Side-chain swaps in a minibinder against MrdA

The target is the bacterial peptidoglycan D,D-transpeptidase MrdA.

Target sequence: MANRQALKDLQIRLAERLQLARTEGVAPSWLAVEVGANHYLFSMAQAGEIFPWVSTHPVPYTKSWFLGVANLRGGLFGVVDLESHLTGPAAVPRRAAPNKESMLVTLNASLEVNCALLVDRLAGMRNQKAFTAFAPKLPESPDYFGNRYTDHAGVVWQEIDLQLLAQQSSFLTLGA

Starting minibinder: QRERDLRALALLFRLVRYLLRKDGGRPTEEAYEIARDFVRRNLGEENDLVISEIVNESFDFFRKNQ

Predicted starting complex, target first:
């Protein structure tokens, strides 16, 4: 006959397993974006609002990845070409016309940096069930990279911690 | 919802014990499918891996403790 306490412990553990399965399958955890040839994930808690691309007012003597400023629903935002910023310095030409799928993703206001990231396409939202595996970031990755997640099609999605990105001096220093 | 899950799991355990006794202590594939259907209907779980985990652990517990 089964031990009464051991059966109770099993019952509790299985109930917790069911609750975990429901939580993972219900709410999205990430916003999925495409930037150049790469696939990135932003935490839903760290992303703000999404806008279609709008042209910016360039600011002289700033880094080439800083596209200038834009009014987004009455707020003034610095617009960052994320592909150019991640690639590194200097030589990336100012984009004359992003593609028609390009979007601006603002950082959540709680991060206290009024900026919008230019991405080449929104790929929707993801929860844990979208991914079959994960791994830590590659060696020599930026500090603001998180885990890499592999989806059911074998595509690898790189998490970016927008809070850590927003704190980087390389991100905050606009002067050329 | 936790309380509903705990009550449904108690019913699952009674079902598993019945199925093991009916099958002579060695569960058949039919017994596993009956238990899996119970989990789908009464615990509202649709993920086959989670369903199989719950059912397998339940059968394993009562097989080992008989």
């Amino acid at each position: 006959m089964a031990n009464r306490q051991a059966l109770k412990d099993l019952q509790i553990r299985l109930a917790e397993r069911l609750q975990l399965a429901r939580t993972e399958g219900v709410a999205p955890s990430w916003l999925a974006v495409e930037v150049g040839a790469n696939h990135y994930l932003f935490s839903m808690a760290q992303a703000g609002e999404i806008f279609p691309w709008v042209s910016t007012h360039p600011v002289p003597y700033t880094k080439s990845w800083f596209l200038g400023v834009a009014n987004l629903r009455g707020g003034l935002f610095g617009v960052v070409d994320l592909e150019s910023h991640l690639t590194g310095p200097a030589a990336v030409p100012r984009r004359a016309a992003p593609n028609k799928e390009s979007m601006l993703v603002t950082l959540n206001a709680s991060l206290e940096v009024n900026c919008a990231l230019l991405v080449d396409r929104l790929a929707g939202m993801r929860n844990q069930k979208a991914f079959t595996a994960f791994a830590p970031k590659l060696p020599e990755s930026p500090d603001y990279f998180g885990n890499r997640y592999t989806d059911h099609a074998g595509v690898v999605w790189q998490e970016i911690d927008l809070q850590l990105l927003a704190q980087q001096s390389s991100f905050l220093t606009l002067g050329a | 919802q936790r309380e509903r899950d705990l009550r449904a799991l108690a019913l699952l355990f009674r079902l598993v014990r019945y199925l093991l006794r009916k099958d002579g202590g060695r569960p058949t594939e039919e017994a596993y499918e009956i238990a899996r259907d119970f989990v789908r209907r009464n615990l509202g779980e649709e993920n086959d891996l989670v369903i199989s985990e719950i059912v397998n652990e339940s059968f394993d517990f009562f097989r080992k403790n008989q």

The structures and binding effects described here all come from computation, not measurement.

Round 1. Introducing p.Phe62Ser into the binder decreases its predicted affinity for the target. Phe62, in the binder's third helix, rests against target Leu7, whereas the serine variant cannot be placed on the target with confidence. A small polar side chain probably cannot replace the hydrophobic cover that the ring gives this leucine. The starting sequence remains the working design.

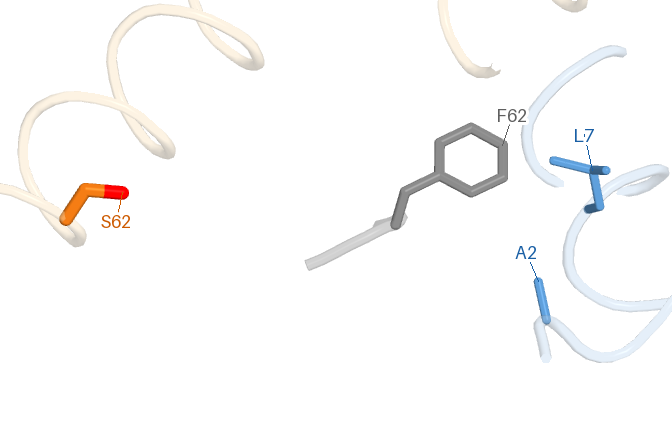
The p.Phe62Ser variant is laid onto the earlier pose near target Ala2 and Leu7, with the old side chain gray, the new one orange and target residues blue. The close-ups each come from a single predicted structure, whose polar contacts are dashed; the text goes by what most predictions agree on, which may be fewer bonds.

Round 2. Per the model, p.Asn56Tyr probably leaves recognition of the target intact. Asn56, in the binder's third helix, has no steady partner, while tyrosine reaches target Met103 and Leu122. Elsewhere, binder Leu49 gains packing on target Glu49, but binder Glu53 and Phe61 lose theirs on target Arg17 and Ala2, respectively. The gains and losses may cancel, and Asn56 stays.

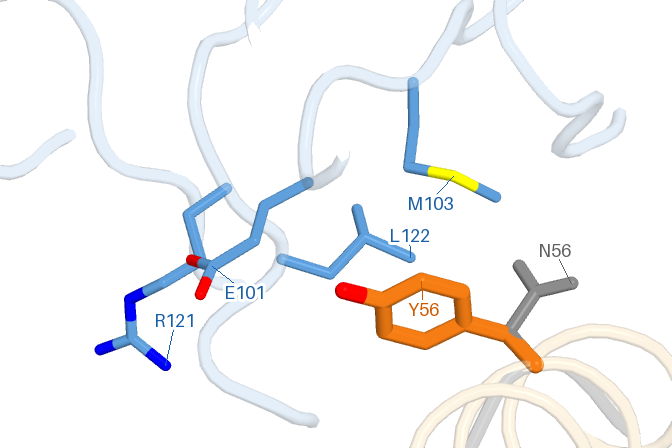
The p.Asn56Tyr swap is shown with target Glu101, Met103, Arg121 and Leu122, the old binder laid onto the new pose.

Round 3. The predicted affinity of the p.Arg36Lys variant, set against the working design, comes out far ahead. Arg36, in the binder's second helix, makes no consistent contact. Lysine forms a salt bridge with target Glu49 and a hydrogen bond to the backbone of target Ile50, despite lying near the positive target Arg73. Binder Arg40 also pairs with target Glu49, and binder Leu49 gains a backbone-to-backbone hydrogen bond with target Gly48, although binder Glu33 now sits near the like charge of target Glu49.

Arginine and lysine are both positive, so the difference probably lies in shape: a compact ammonium group may fit where a broad guanidinium group does not. Lys36 joins the working design.

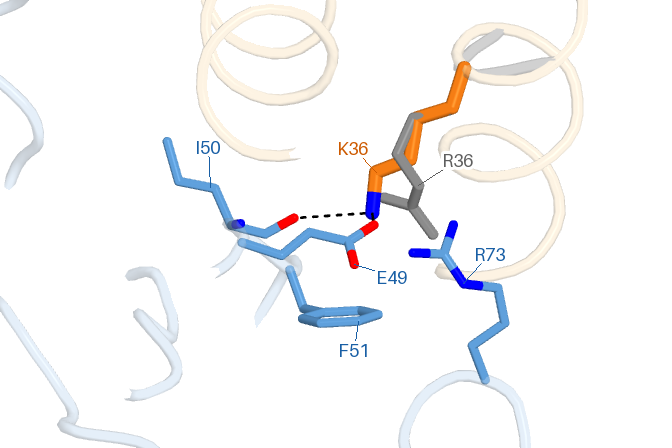
The p.Arg36Lys swap is shown with target Glu49, Ile50, Phe51 and Arg73, the old binder laid onto the new pose.

Round 4. The p.Glu33Tyr swap is worth a look, because it greatly impairs predicted binding. Glu33, in the binder's second helix, lies against target Arg73 and forms a salt bridge with it. Tyrosine keeps the packing and removes the repulsion with target Glu49, but that bridge disappears, as does the one from binder Arg40 to target Glu49. The bulky ring may fit poorly here, though the contacts alone do not establish the cause. The swap is dropped.

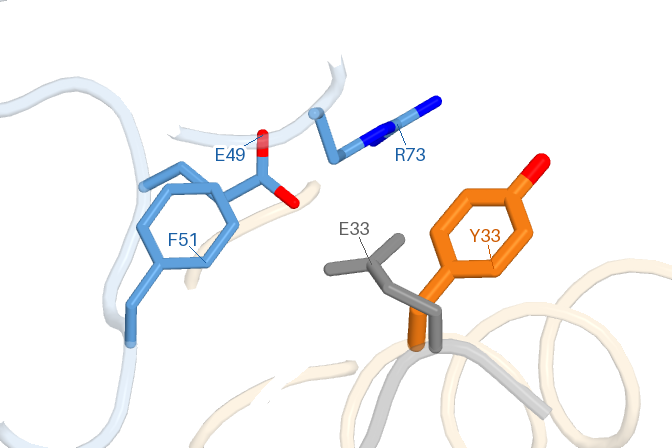
The p.Glu33Tyr swap is shown with target Glu49, Phe51 and Arg73.

Round 5. Introducing p.Glu29Gln leaves the binder's computed affinity essentially unchanged. At this second-helix position, both side chains touch target Val54 and hydrogen-bond to the backbone of target Arg73, so that bond seems not to need a charge. Glutamine adds contact with target Leu72, while binder Arg40 loses its bridge to target Glu49. The working design keeps Glu29.

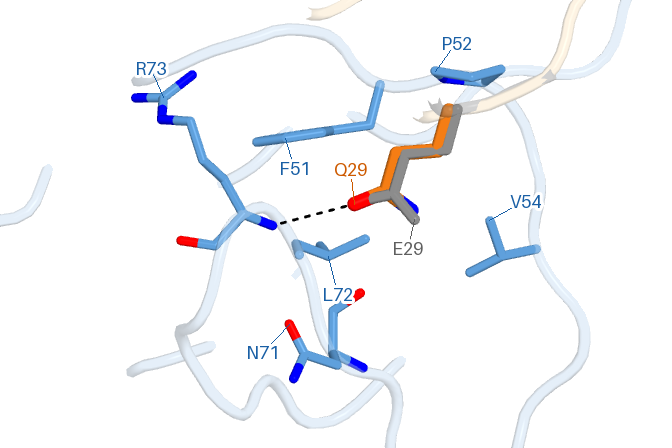
The p.Glu29Gln swap is shown with target Phe51, Val54, Leu72 and Arg73.

Round 6. Per the model, p.Glu33Ile probably enhances recognition of the target. Isoleucine still packs against target Arg73, giving up glutamate's salt bridge but also its repulsion with target Glu49. Binder Lys36 now settles against that glutamate, and binder Glu29 against target Phe51 and Leu72. The losses include binder Arg40's salt bridge and binder Leu49's backbone hydrogen bond.

Tyrosine removes the same charge and fares badly, so neutrality cannot be the whole explanation. A smaller aliphatic side chain probably fits better along the arginine's hydrocarbon stem. Ile33 is carried forward alongside Lys36.

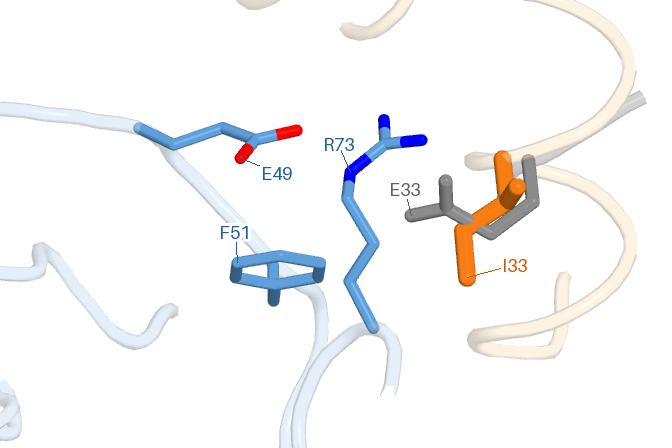
The p.Glu33Ile swap is shown with target Glu49, Phe51 and Arg73.

Round 7. The modelled affinity of the p.Asp60Glu variant comes out about even with the working design. Neither acid makes a lasting target contact from this spot in the binder's third helix. An extra methylene with the same charge apparently changes little, and Asp60 stays.

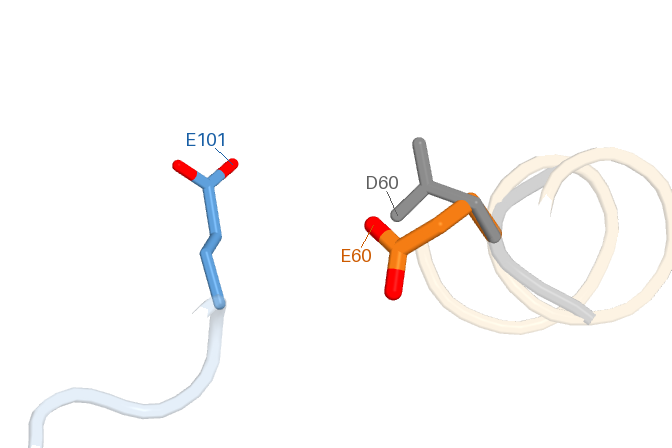
The p.Asp60Glu swap is shown with target Glu101.

Round 8. The p.Ser52Asp swap deserves attention, because it sharply weakens predicted binding. Ser52, in the binder's third helix, touches target Ile50 and hydrogen-bonds to its backbone. Aspartate preserves these interactions but brings a negative charge close to target Glu49. Binder Lys36 and Leu49 stop packing against that glutamate, and binder Val50 loses target Ala21. Repulsion probably unsettles the patch, and Ser52 is retained.

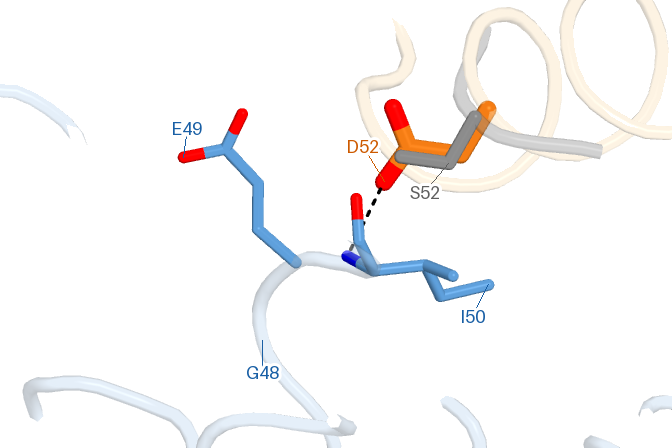
The p.Ser52Asp swap is shown with target Gly48, Glu49 and Ile50.

Round 9. Introducing p.Ala10Gln into the binder's first helix leaves its expected affinity about the same. Alanine only grazes target Gln11, and glutamine does no more, despite its length and capacity for hydrogen bonding. The swap is not carried forward.

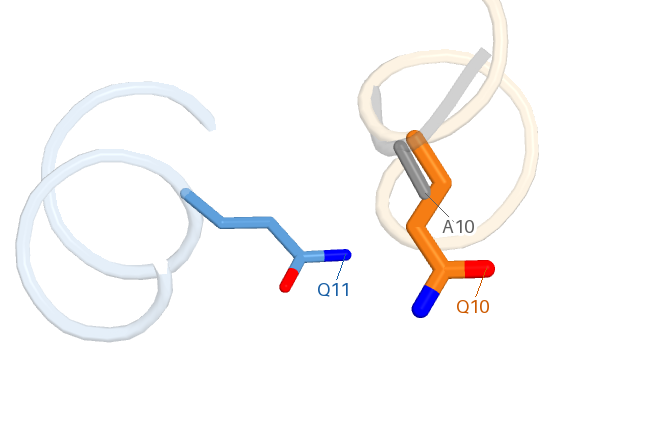
The p.Ala10Gln swap is shown with target Gln11.

Round 10. Per the model, p.Leu43Met probably makes little difference to recognition. Leu43, in the binder's second helix, leans on target Leu18 and hydrogen-bonds through its backbone to target Arg22. Methionine keeps the bond but loses the packing. Binder Asp5 picks up contact with target Leu18, which may compensate. Leu43 stays.

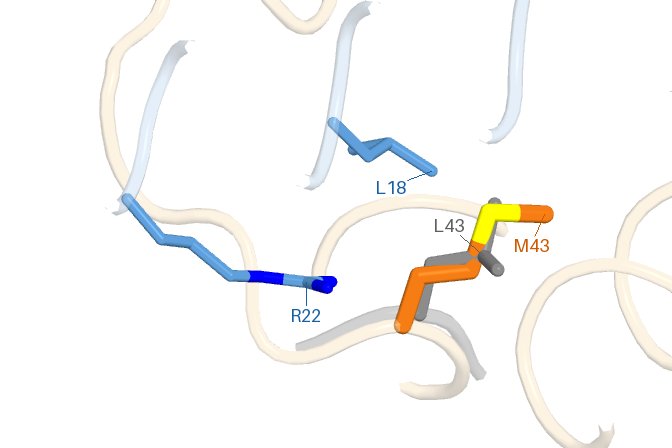
The p.Leu43Met swap is shown with target Leu18 and Arg22.

Round 11. The computed affinity of the p.Asn47Tyr variant falls far behind that of the working design. Asn47 lies in the loop before the binder's third helix and only brushes target Met44. With tyrosine, no reliable bound arrangement emerges. So faint a contact does not explain the loss; perhaps asparagine supports the turn, or the ring lacks room. The swap is discarded.

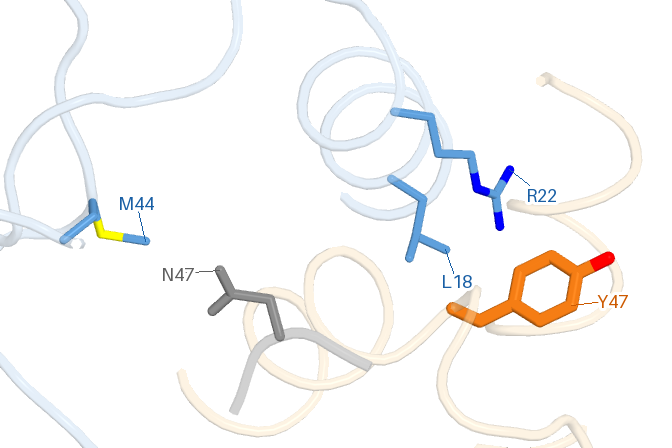
The p.Asn47Tyr variant is laid onto the earlier pose near target Leu18, Arg22 and Met44.

Round 12. The p.Glu29Gly swap is instructive, because it hardly moves predicted binding. Binder Glu29 contacts target Phe51, Val54 and Leu72 and hydrogen-bonds to the backbone of target Arg73, whereas glycine merely skims target Pro52. Together with the glutamine result, this suggests that a side chain can look well connected yet add little net benefit. The working design is unchanged.

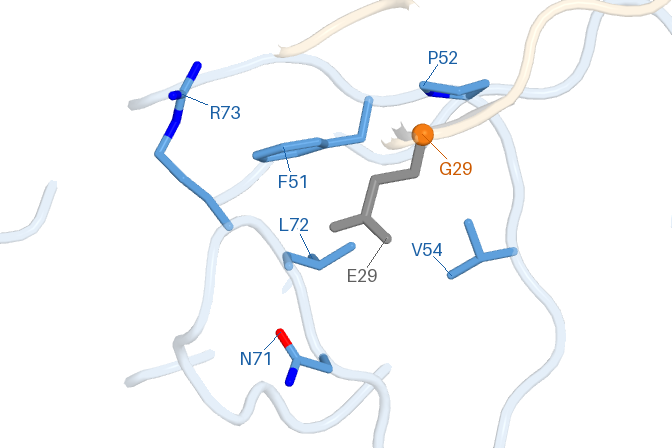
The p.Glu29Gly swap is shown with target Phe51, Pro52, Val54, Leu72 and Arg73.

Round 13. Introducing p.Leu49Phe greatly decreases the binder's predicted affinity. Leu49, early in the binder's third helix, nestles among target Met44, Ala47, Gly48, Glu49 and Ile50. Phenylalanine trades the contact with target Glu49 for one with target Met125. Binder Lys36 also loses its packing on target Glu49, and binder Ser52 its hydrogen bond to target Ile50. The larger, rigid ring may push these neighbors away from the target strand. Leu49 is kept.

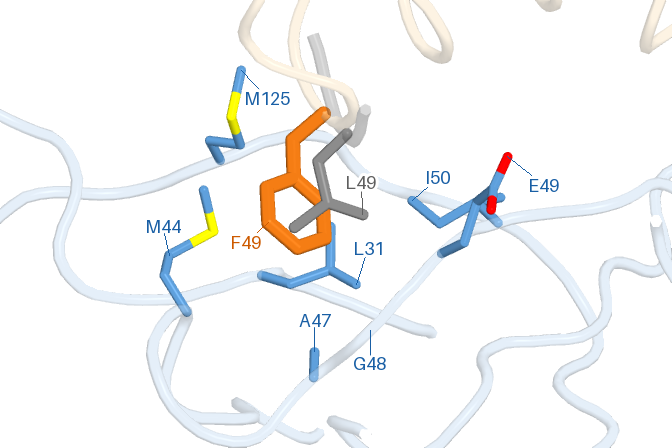
The p.Leu49Phe swap is shown with target Met44, Ala47, Gly48, Glu49, Ile50 and Met125.

Round 14. Per the model, p.Lys36Thr probably impairs recognition severely. Binder Lys36 supplies packing and a salt bridge to target Glu49, plus a hydrogen bond to the backbone of target Ile50. The threonine variant has no dependable placement on the target. Being short and neutral, threonine presumably offers neither the reach nor the charge required, and Lys36 remains.

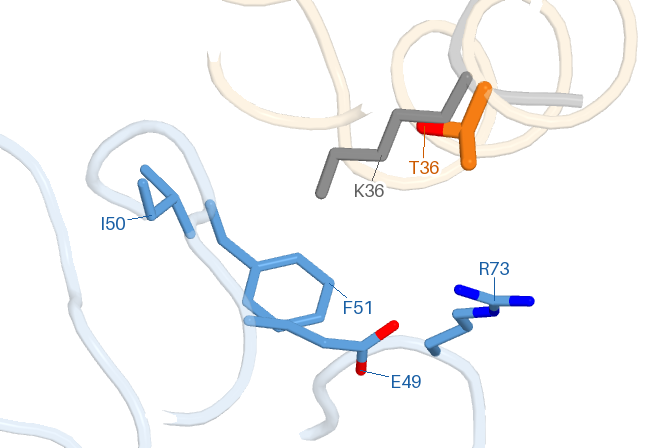
The p.Lys36Thr swap is shown with target Glu49, Ile50, Phe51 and Arg73.

Round 15. The predicted affinity of the p.Glu57Asp variant comes out roughly level with the working design. Glu57, in the binder's third helix, forms salt bridges with target Arg13 and Arg17 and touches target Leu14. The shorter aspartate retains only the bridge to Arg17, which may be enough here. Glu57 stays.

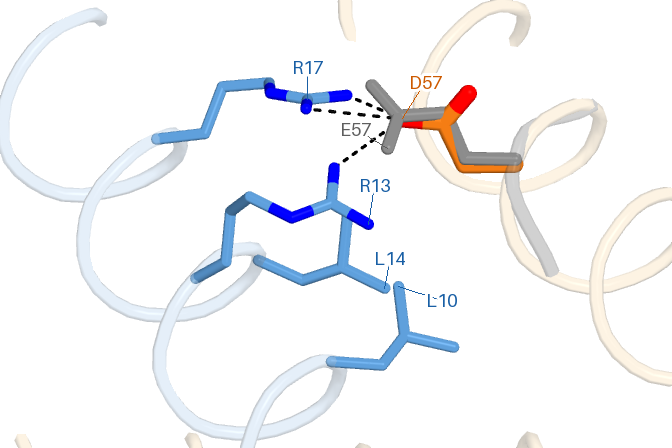
The p.Glu57Asp swap is shown with target Leu10, Arg13, Leu14 and Arg17.

Round 16. The p.Glu53Asp swap merits a look, because it leaves modelled binding about where it is. Both acids touch target Met125 from the binder's third helix. Aspartate adds a salt bridge with target Arg17, and binder Glu57 gains contact with target Leu10. The new bridge may only repay the cost of stripping water from its charges. The swap is not adopted.

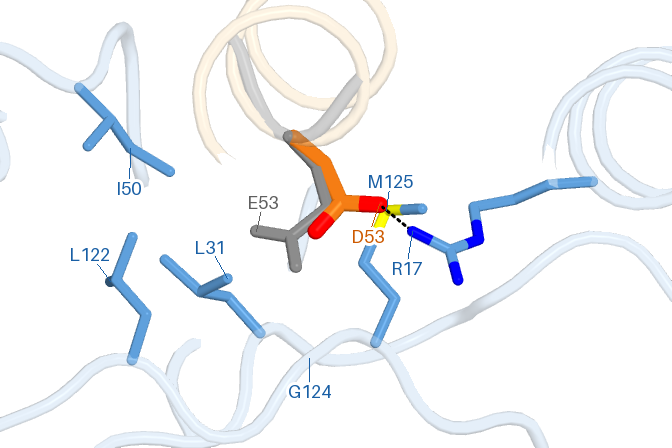
The p.Glu53Asp swap is shown with target Arg17, Ile50, Leu122 and Met125.

Round 17. Introducing p.Ile54Phe sharply lowers the binder's predicted affinity. Ile54, in the binder's third helix, sits against target Leu14 and Leu18. Phenylalanine keeps both and adds target Arg17, and some contacts appear elsewhere. However, binder Glu45, Val50 and Glu57 lose their packing on target Leu18, Ala21 and Leu14, respectively. The ring probably disturbs the fit along the target helix, and Ile54 is retained.

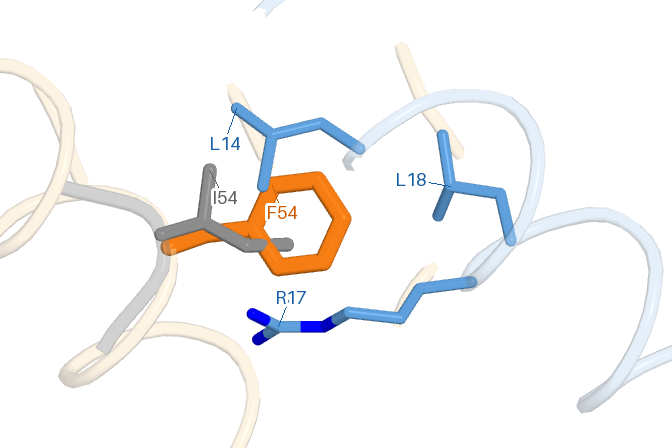
The p.Ile54Phe swap is shown with target Leu14, Arg17 and Leu18.

The best design overall is p.Glu33Ile + p.Arg36Lys, predicted to bind far better than the starting minibinder and with a confidently modelled interface.

Final sequence: QRERDLRALALLFRLVRYLLRKDGGRPTEEAYIIAKDFVRRNLGEENDLVISEIVNESFDFFRKNQ

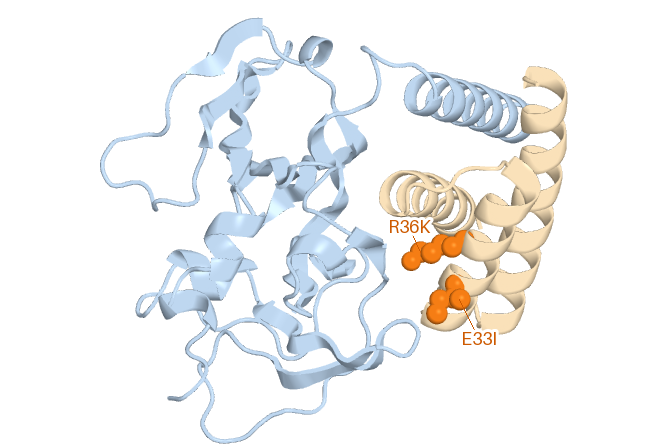
The whole final complex has the target in pale blue, the binder in pale orange and the p.Glu33Ile + p.Arg36Lys side chains as orange spheres.

The predictions favor a binder that covers both the target's N-terminal helix and the strand around its Glu49. Along the helix, binder Leu9, Phe13, Leu43, Ile54, Phe61 and Phe62 provide hydrophobic cover for target Leu7, Leu10, Leu14 and Leu18, while binder Asp5 and Glu57 pair with nearby target arginines. The swaps support a large hydrophobic residue at binder position 62 and a compact one at 54; the roles of positions 5, 9, 13 and 61 rest on modelled contacts alone.

At the strand, the predictions favor lysine at binder position 36 to reach target Glu49 and the Ile50 backbone, isoleucine at 33 against target Arg73, leucine at 49, and a small neutral hydrogen-bonding residue at 52. Binder positions 10, 29, 43, 53, 56, 57 and 60 tolerate the swaps tried. The changes predicted to weaken binding are an acid at binder position 52, short polar side chains at 36 or 62, and aromatic rings at 33, 47, 49 or 54.